The target was the Halobacterial output domain-containing protein from Halobacteriales, possibly a single domain of it.

Target sequence: MSISTDLIYRLAEKTSKDPSDLPPLADVVDPTVLERVVESADDSVDLDFRYLDHEVTVSGDGTVRVNERHE

Starting nanobody binder, numbered sequentially along the chain: QVKLEESGGGSVQTGGSLRLTCAASGRTFSLYTMGWFRQAPGKEREFVSGINRRGRNIGYADSVKGRFTISRDNAKNTVDLQMNSLKPEDTAIYYCAAALFRSSSFDFDPNSYWGQGTQVTVSS

Structure prediction before any mutation:
């Protein structure tokens, strides 16, 4: 199971969606970059990207923040 | 993926101590935030304690603070819960949990990895 798969399940939970209904993460973030951020185990490094109508921040410590974009 | 197995449960008298161990197998244990939850009969599963991947962020439920201590050993792929001054209300099945990603420090969801649980019984 890949790090991307674990993240998809977490995003599905945070957005109250079925994981199968979510677009592939590879469409919005390079899986290699995601893997390196997580493997750094460093909470001073964040990866930010847009996913559907949300802003997602993934910290190197594994914290995932999902914020709705507002107008 | 990671597989989790709890051990160290049993029966003790009020005021006694037990040490629970969660052994992890599978992918890199050091990337996971680890937690202990418990479920008493007829109640919902509740958070007991958690520890982040580096061990620098540790959390406890208010009901166990000062009595329980969580620690981890990334070389042995284990997380322990030392339970002192046990009370009858600590009686429950204790579950180990592991999550790579979380919304906050120690929120574990149904898609996290969970062990099968170990029974702790504290008699008066």
């Amino acid at each position: 199971m890949s790090i991307s798969t674990d993240l998809i399940y977490r995003l599905a939970e945070k957005t109250s969606k079925d994981p199968s209904d979510l677009p592939p993460l590879a469409d919005v973030v390079d899986p290699t970059v995601l893997e390196r951020v997580v493997e750094s185990a460093d909470d001073s490094v964040d990866l930010d990207f847009r996913y559907l109508d949300h802003e997602v921040t993934v910290s190197g410590d594994g914290t995932v923040r999902v914020n709705e974009r507002h107008e | 993926q990671v597989k989790l197995e709890e051990s160290g449960g049993g029966s003790v008298q009020t005021g006694g101590s037990l040490r629970l161990t969660c052994a992890a197998s599978g992918r890199t244990f050091s990337l996971y935030t680890m937690g202990w939850f418990r479920q008493a009969p007829g109640k919902e599963r509740e958070f007991v304690s958690g520890i982040n991947r580096r061990g620098r962020n540790i959390g406890y439920a208010d009901s166990v603070k000062g009595r329980f201590t969580i620690s981890r050993d990334n070389a042995k792929n284990t997380v322990d819960l030392q339970m002192n001054s046990l009370k009858p209300e600590d009686t429950a099945i204790y579950y180990c949990a592991a999550a790579l990603f979380r919304s906050s420090s120690f929120d574990f969801d149904p898609n996290s990895y969970w062990g099968q649980g170990t029974q702790v019984t504290v008699s008066s």

All structures and binding effects below were computed rather than measured, and may be mistaken.

## Step 1: D109->G

The change D109->G, in the binder's CDR3, was predicted to be harmless but brought no gain. The starting design could not be placed reliably on the target, so the aspartate had no contacts to compare, and the glycine only grazed target R10 and E13. The starting design remained the parent sequence, against which the next change was judged.

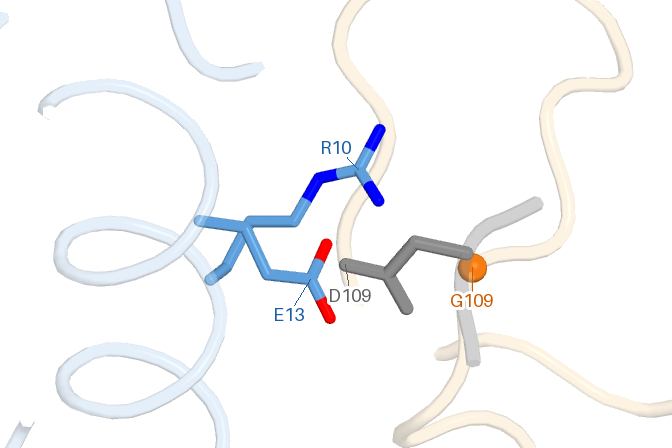
Binder D109->G beside target R10 and E13, with the old side chain in gray, the new one in orange and target residues in blue. Each close-up shows one of several predicted models, with close polar atoms joined by dashes; the discussion ignores those that don't recur across predictions.

## Step 2: R102->L

Predicted affinity increased with R102->L, also in CDR3. The binder now took a defined position, with the backbone of L102 hydrogen-bonded to the backbone of target strand residues G62 and V64. Since these bonds did not involve the side chain, leucine may have helped indirectly, by favoring a loop shape able to pair with the strand. This design became the parent sequence.

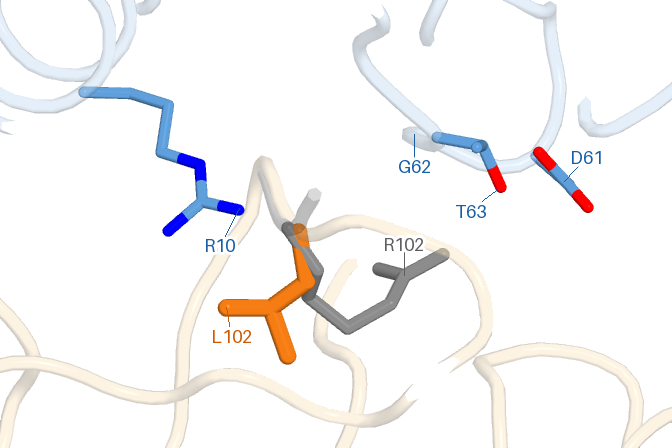
Binder R102->L with target R10, D61, G62 and T63.

## Step 3: R53->S

In CDR2, R53->S was predicted to diminish binding. The arginine had donated hydrogen bonds to the backbone of target V38, G60 and D61 while resting against D61. With serine, the binder's placement became uncertain, probably because so short a side chain could not reach those carbonyl oxygens. R53 was retained.

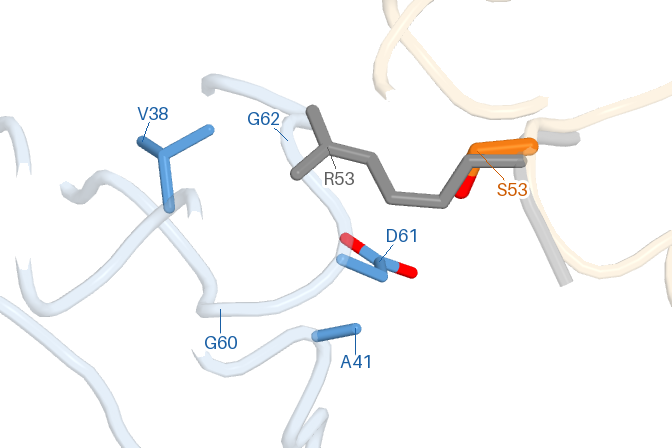
Binder R53->S with target V38, A41, G60, D61 and G62.

## Step 4: R53->K

The R53->K variant was predicted to bind better than the parent sequence. Lysine kept the hydrogen bonds to the backbone of target V38 and G60, gave up the one to D61, and lay against A41 as well as D61. Its slimmer, positively charged tip may have fitted among the carbonyls more easily than arginine's broad guanidinium group. K53 was carried forward.

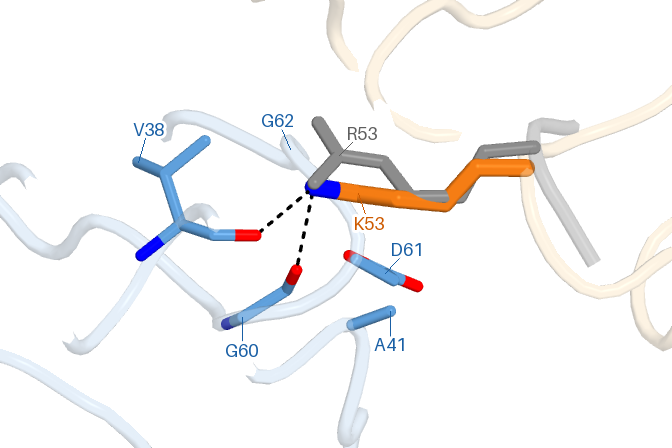
Binder R53->K with target V38, A41, G60, D61 and G62.

## Step 5: K53->F, L100->P, S103->G and Y113->T

Together, K53->F in CDR2 and L100->P, S103->G and Y113->T in CDR3 were predicted to be very harmful. In the parent sequence, K53 had bonded to the target backbone, L100 had leaned on target helix residues I3 and D6, and S103 and Y113 had made only glancing contacts. The variant had no reliable docking position. Phenylalanine could not supply lysine's hydrogen bonds, and proline and glycine may have reshaped CDR3, but no single change could be blamed. All four were discarded.

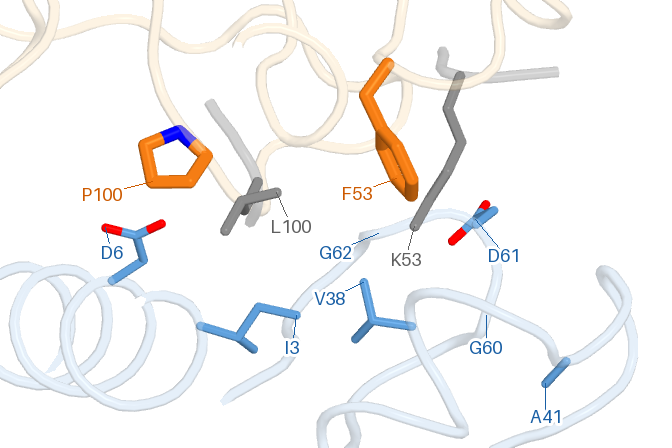
Binder K53->F and L100->P with target I3, D6, V38, A41, G60, D61 and G62.

## Step 6: K53->L

On its own, K53->L scored far below the parent sequence. Leucine offered a hydrocarbon surface but no donor for the carbonyls of target V38 and G60, and the complex was no longer modelled with confidence. Alongside the serine result, this suggested that position 53 needed both reach and a charged, hydrogen-bonding tip. Lysine stayed.

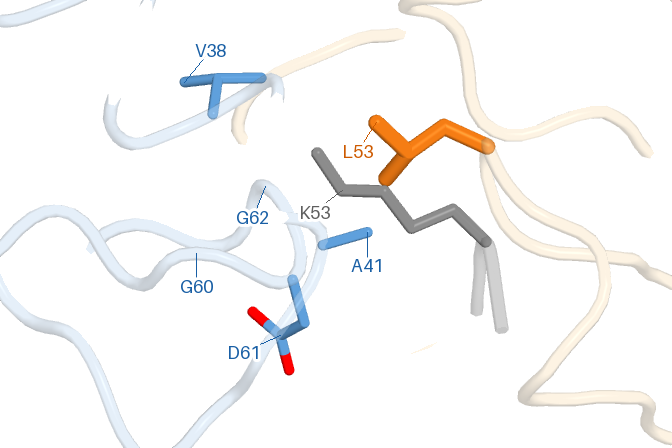
Binder K53->L with target V38, A41, G60, D61 and G62.

## Step 7: F101->S

Predicted affinity decreased sharply with F101->S in CDR3. The phenylalanine ring had nestled between target I3, D6, L7, R10 and V38 on the helices and V58, G62 and V64 on the strands. With serine, no dependable binding arrangement emerged. A small polar side chain presumably left this largely hydrophobic pocket empty, and the change was rejected.

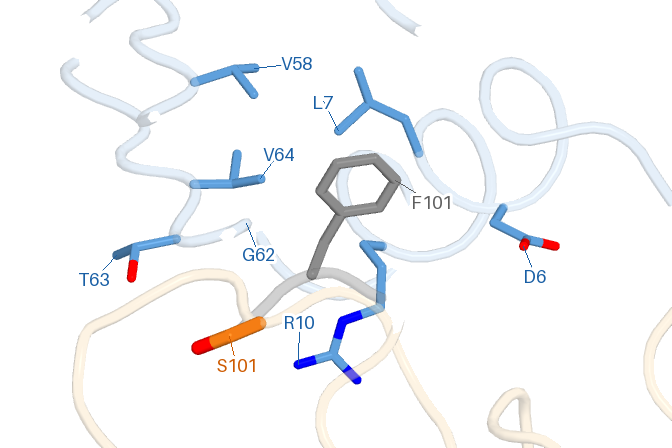
Binder F101->S with target D6, L7, R10, V58, G62, T63 and V64.

## Step 8: P110->A

The CDR3 change P110->A left predicted binding about the same. Neither proline nor alanine touched the target consistently. A salt bridge appeared between binder D107 and target K14, but it brought no evident benefit, and the parent sequence kept its proline.

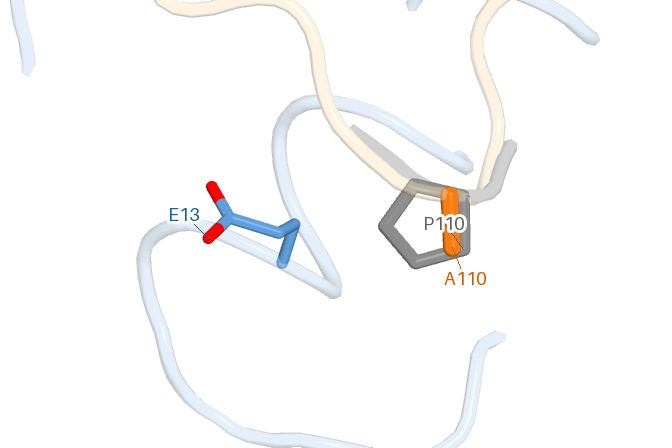
Binder P110->A near target E13.

## Step 9: N52->K, R54->N, S103->T and D109->G

The combination of N52->K and R54->N in CDR2 with S103->T and D109->G in CDR3 was predicted to boost binding. K52 formed a hydrogen bond to target T63, where asparagine had only brushed D61, while N54 gave up the arginine's backbone hydrogen bond and packing at target A41. T103 settled against target K14, which serine had scarcely reached.

Removing binder D109 cost a salt bridge with target R10 but also took a negative charge away from target E13, which now accepted a hydrogen bond from binder N111. Relief of that repulsion was a plausible contribution, although D109->G alone had made little difference in the starting design. The credit could not be divided, and all four changes entered the parent sequence.

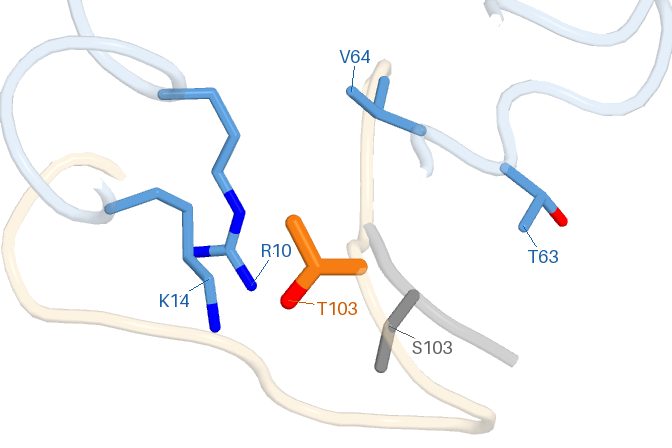
Binder S103->T with target R10, K14, T63 and V64.

## Step 10: Y113->F

Y113->F, in CDR3, was predicted to be harmless, scoring about level with the parent sequence. The tyrosine had made marginal contact with target M1, and phenylalanine made no lasting contact at all. The hydroxyl group therefore seemed to matter little, and the change was not adopted.

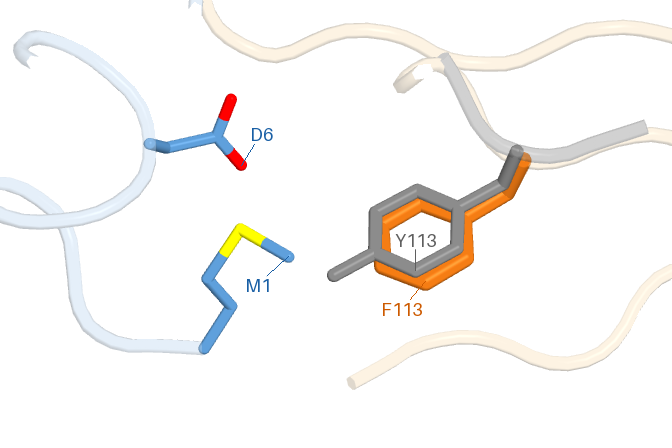
Binder Y113->F with target M1 and D6.

## Step 11: T33->A

In CDR1, T33->A was predicted to be helpful. Threonine had just skimmed target D61, whereas alanine had no persistent contact with the target. The contacts did not explain the gain, though a smaller side chain may have eased crowding among the binder's loops. A33 joined the parent sequence.

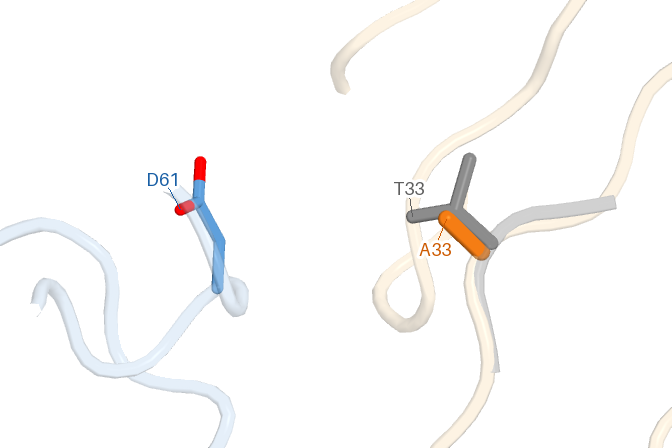
Binder T33->A near target D61.

## Step 12: L102->F

The binder was predicted to bind worse after L102->F. Its backbone still paired with target G62 and V64, but the ring added no contact, and the hydrogen bond from binder K52 to target T63 disappeared. The bulkier side chain may have disturbed the fit of neighboring CDR2. Leucine was kept.

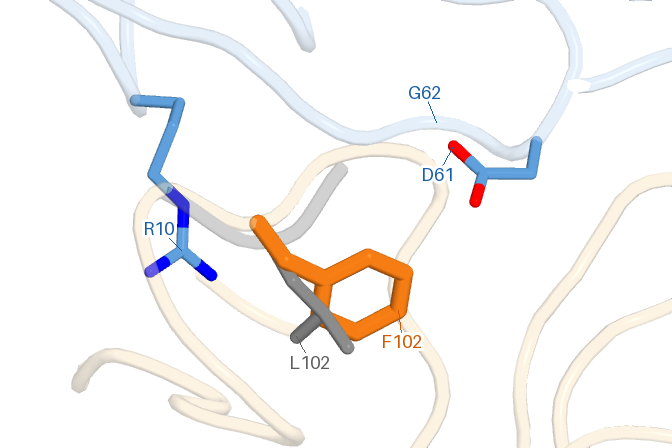
Binder L102->F with target R10, D61 and G62.

## Step 13: L102->Y

L102->Y was predicted to diminish binding greatly. Tyrosine preserved the backbone pairing with target G62 and V64, added a hydrogen bond to the backbone of D61, and pressed against G62 and T63. These extra contacts gave no account of the loss, and showed that touching more of the target need not improve a prediction. The parent sequence was unchanged.

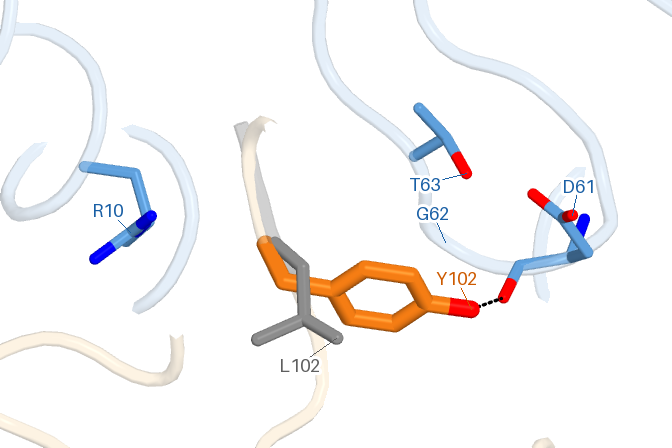
Binder L102->Y with target R10, D61, G62 and T63.

## Step 14: L102->R

Restoring the original residue with L102->R scored far below the parent sequence. Arginine kept the strand pairing, bonded to the backbone of target D61 and lay against G62. Elsewhere, binder K52 lost its bond to target T63 and rested on D61, binder N111 shifted its packing from target Y9 to E13, and binder S112 gained a hydrogen bond to target R10 as binder D107 lost one. The long, charged side chain thus appeared to unsettle both CDR2 and CDR3, and it was not taken forward.

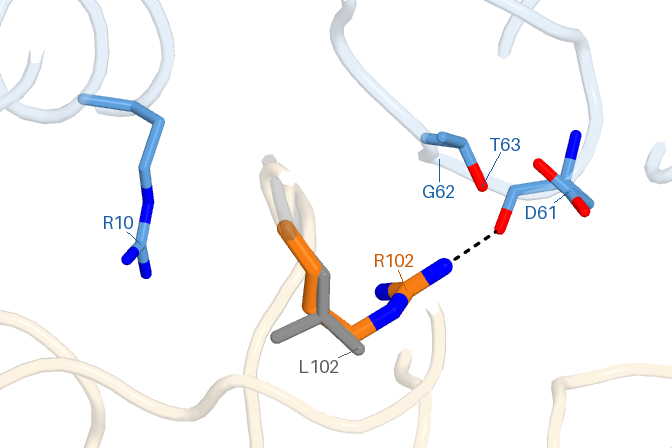
Binder L102->R with target R10, D61, G62 and T63.

## Step 15: L31->F

Predicted affinity decreased with the CDR1 change L31->F. Both side chains rested against target E39, so the ring found no new partner, and the contacts left the decline unexplained. L31 remained in the parent sequence.

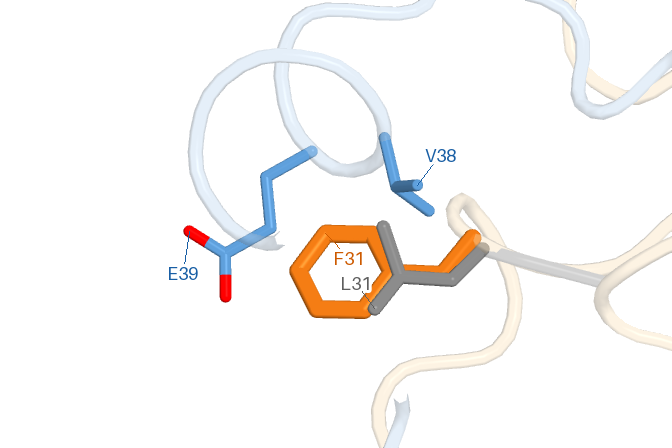
Binder L31->F with target V38 and E39.

## Step 16: F101->L

The change F101->L was predicted to be harmful. Leucine still contacted target D6, L7, V38, G62 and V64 and kept the backbone hydrogen bond to R10, but it no longer packed against I3, R10 or V58. Binder L100 also lost touch with target I3, and binder N111 lost its bond to target E13. Leucine fared less badly than serine had, consistent with a pocket that rewarded hydrophobic bulk and was filled more completely by the ring. F101 was retained.

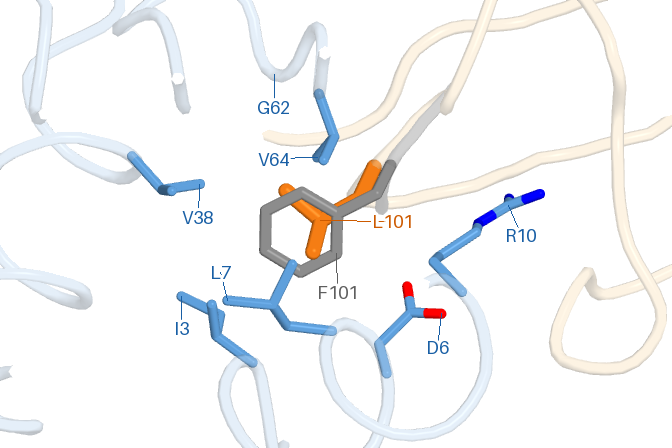
Binder F101->L with target I3, D6, L7, R10, V38, G62 and V64.

## Step 17: L102->G

With L102->G, the design was predicted to bind far worse. The backbone bonds to target G62 and V64 survived, and binder N111 gained a backbone hydrogen bond to target E13. However, binder F101 lost its backbone bond to target R10, and binder T103 came away from target K14. Glycine may have left the loop too flexible. As larger residues had also scored below it, leucine seemed to have the size and shape to support this stretch without crowding it, and it stayed.

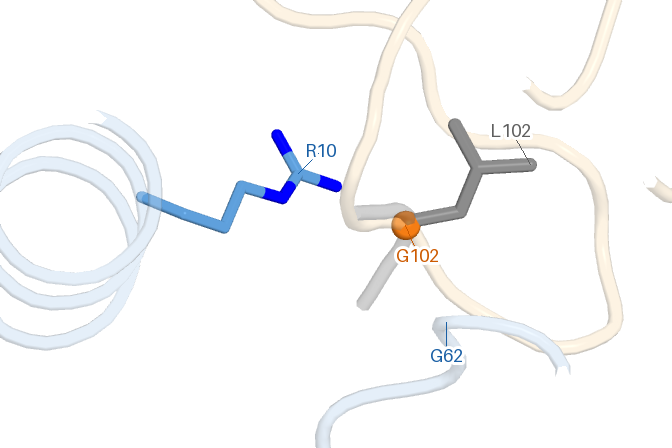
Binder L102->G with target R10 and G62.

## Step 18: R27->I

R27->I, in CDR1, scored above the parent sequence. Neither residue made steady contact with the target, so the interface offered no explanation, and any effect on the loop's shape or the binder's charge remained conjecture. The change was kept.

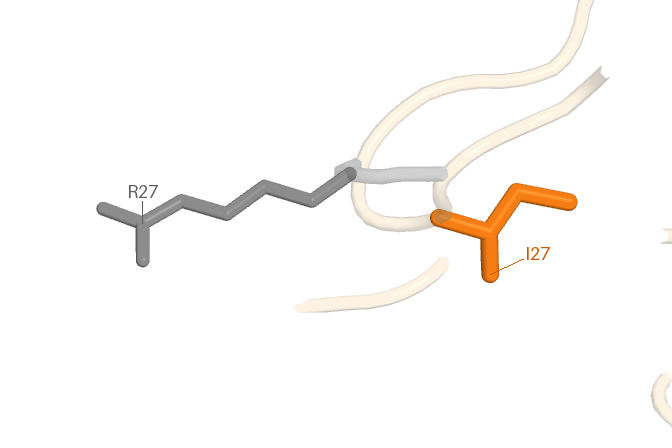
Binder R27->I, with no target residue close enough to be drawn.

## The final design and the target's preferences

The design from step 18 was the best overall, carrying R27->I, T33->A, N52->K, R53->K, R54->N, R102->L, S103->T and D109->G. It was predicted to bind far better than the starting design, although its interface was modelled with only moderate confidence.

Final sequence: QVKLEESGGGSVQTGGSLRLTCAASGITFSLYAMGWFRQAPGKEREFVSGIKKNGRNIGYADSVKGRFTISRDNAKNTVDLQMNSLKPEDTAIYYCAAALFLTSSFDFGPNSYWGQGTQVTVSS

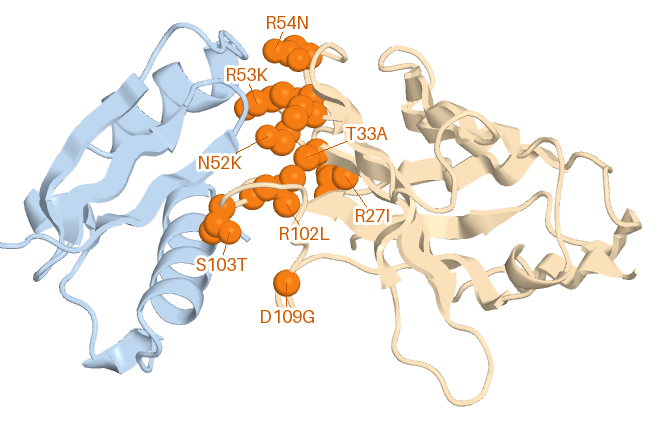
The final complex, with the target in pale blue, the binder in pale orange and side chains that differ from the start as orange spheres.

The predictions favored an interface carried chiefly by binder positions 53, 101 and 102. Position 101 called for a large hydrophobic side chain, with phenylalanine the best of those tried, to fill the pocket between the target's helices and strands. Position 102 favored leucine, with its backbone paired to target G62 and V64. Position 53 favored a long, positively charged donor, lysine over arginine, directed at the backbone of target V38 and G60.

Supporting contacts in the final model were less thoroughly tested. Binder L31 and L100 rested against target E39 and the I3/D6 patch, respectively, and binder T103 against target K14. Binder K52, N57 and N111 hydrogen-bonded to target T63, D61 and E13, while binder R56 and D107 formed salt bridges with target D43 and R10. The preference for alanine at binder position 33 and isoleucine at 27 had no clear basis in the contacts.

The predictions argued against short or nonpolar residues at binder position 53, smaller side chains at 101, phenylalanine at 31, and glycine, arginine or aromatic rings at 102, even where these added contacts with the target.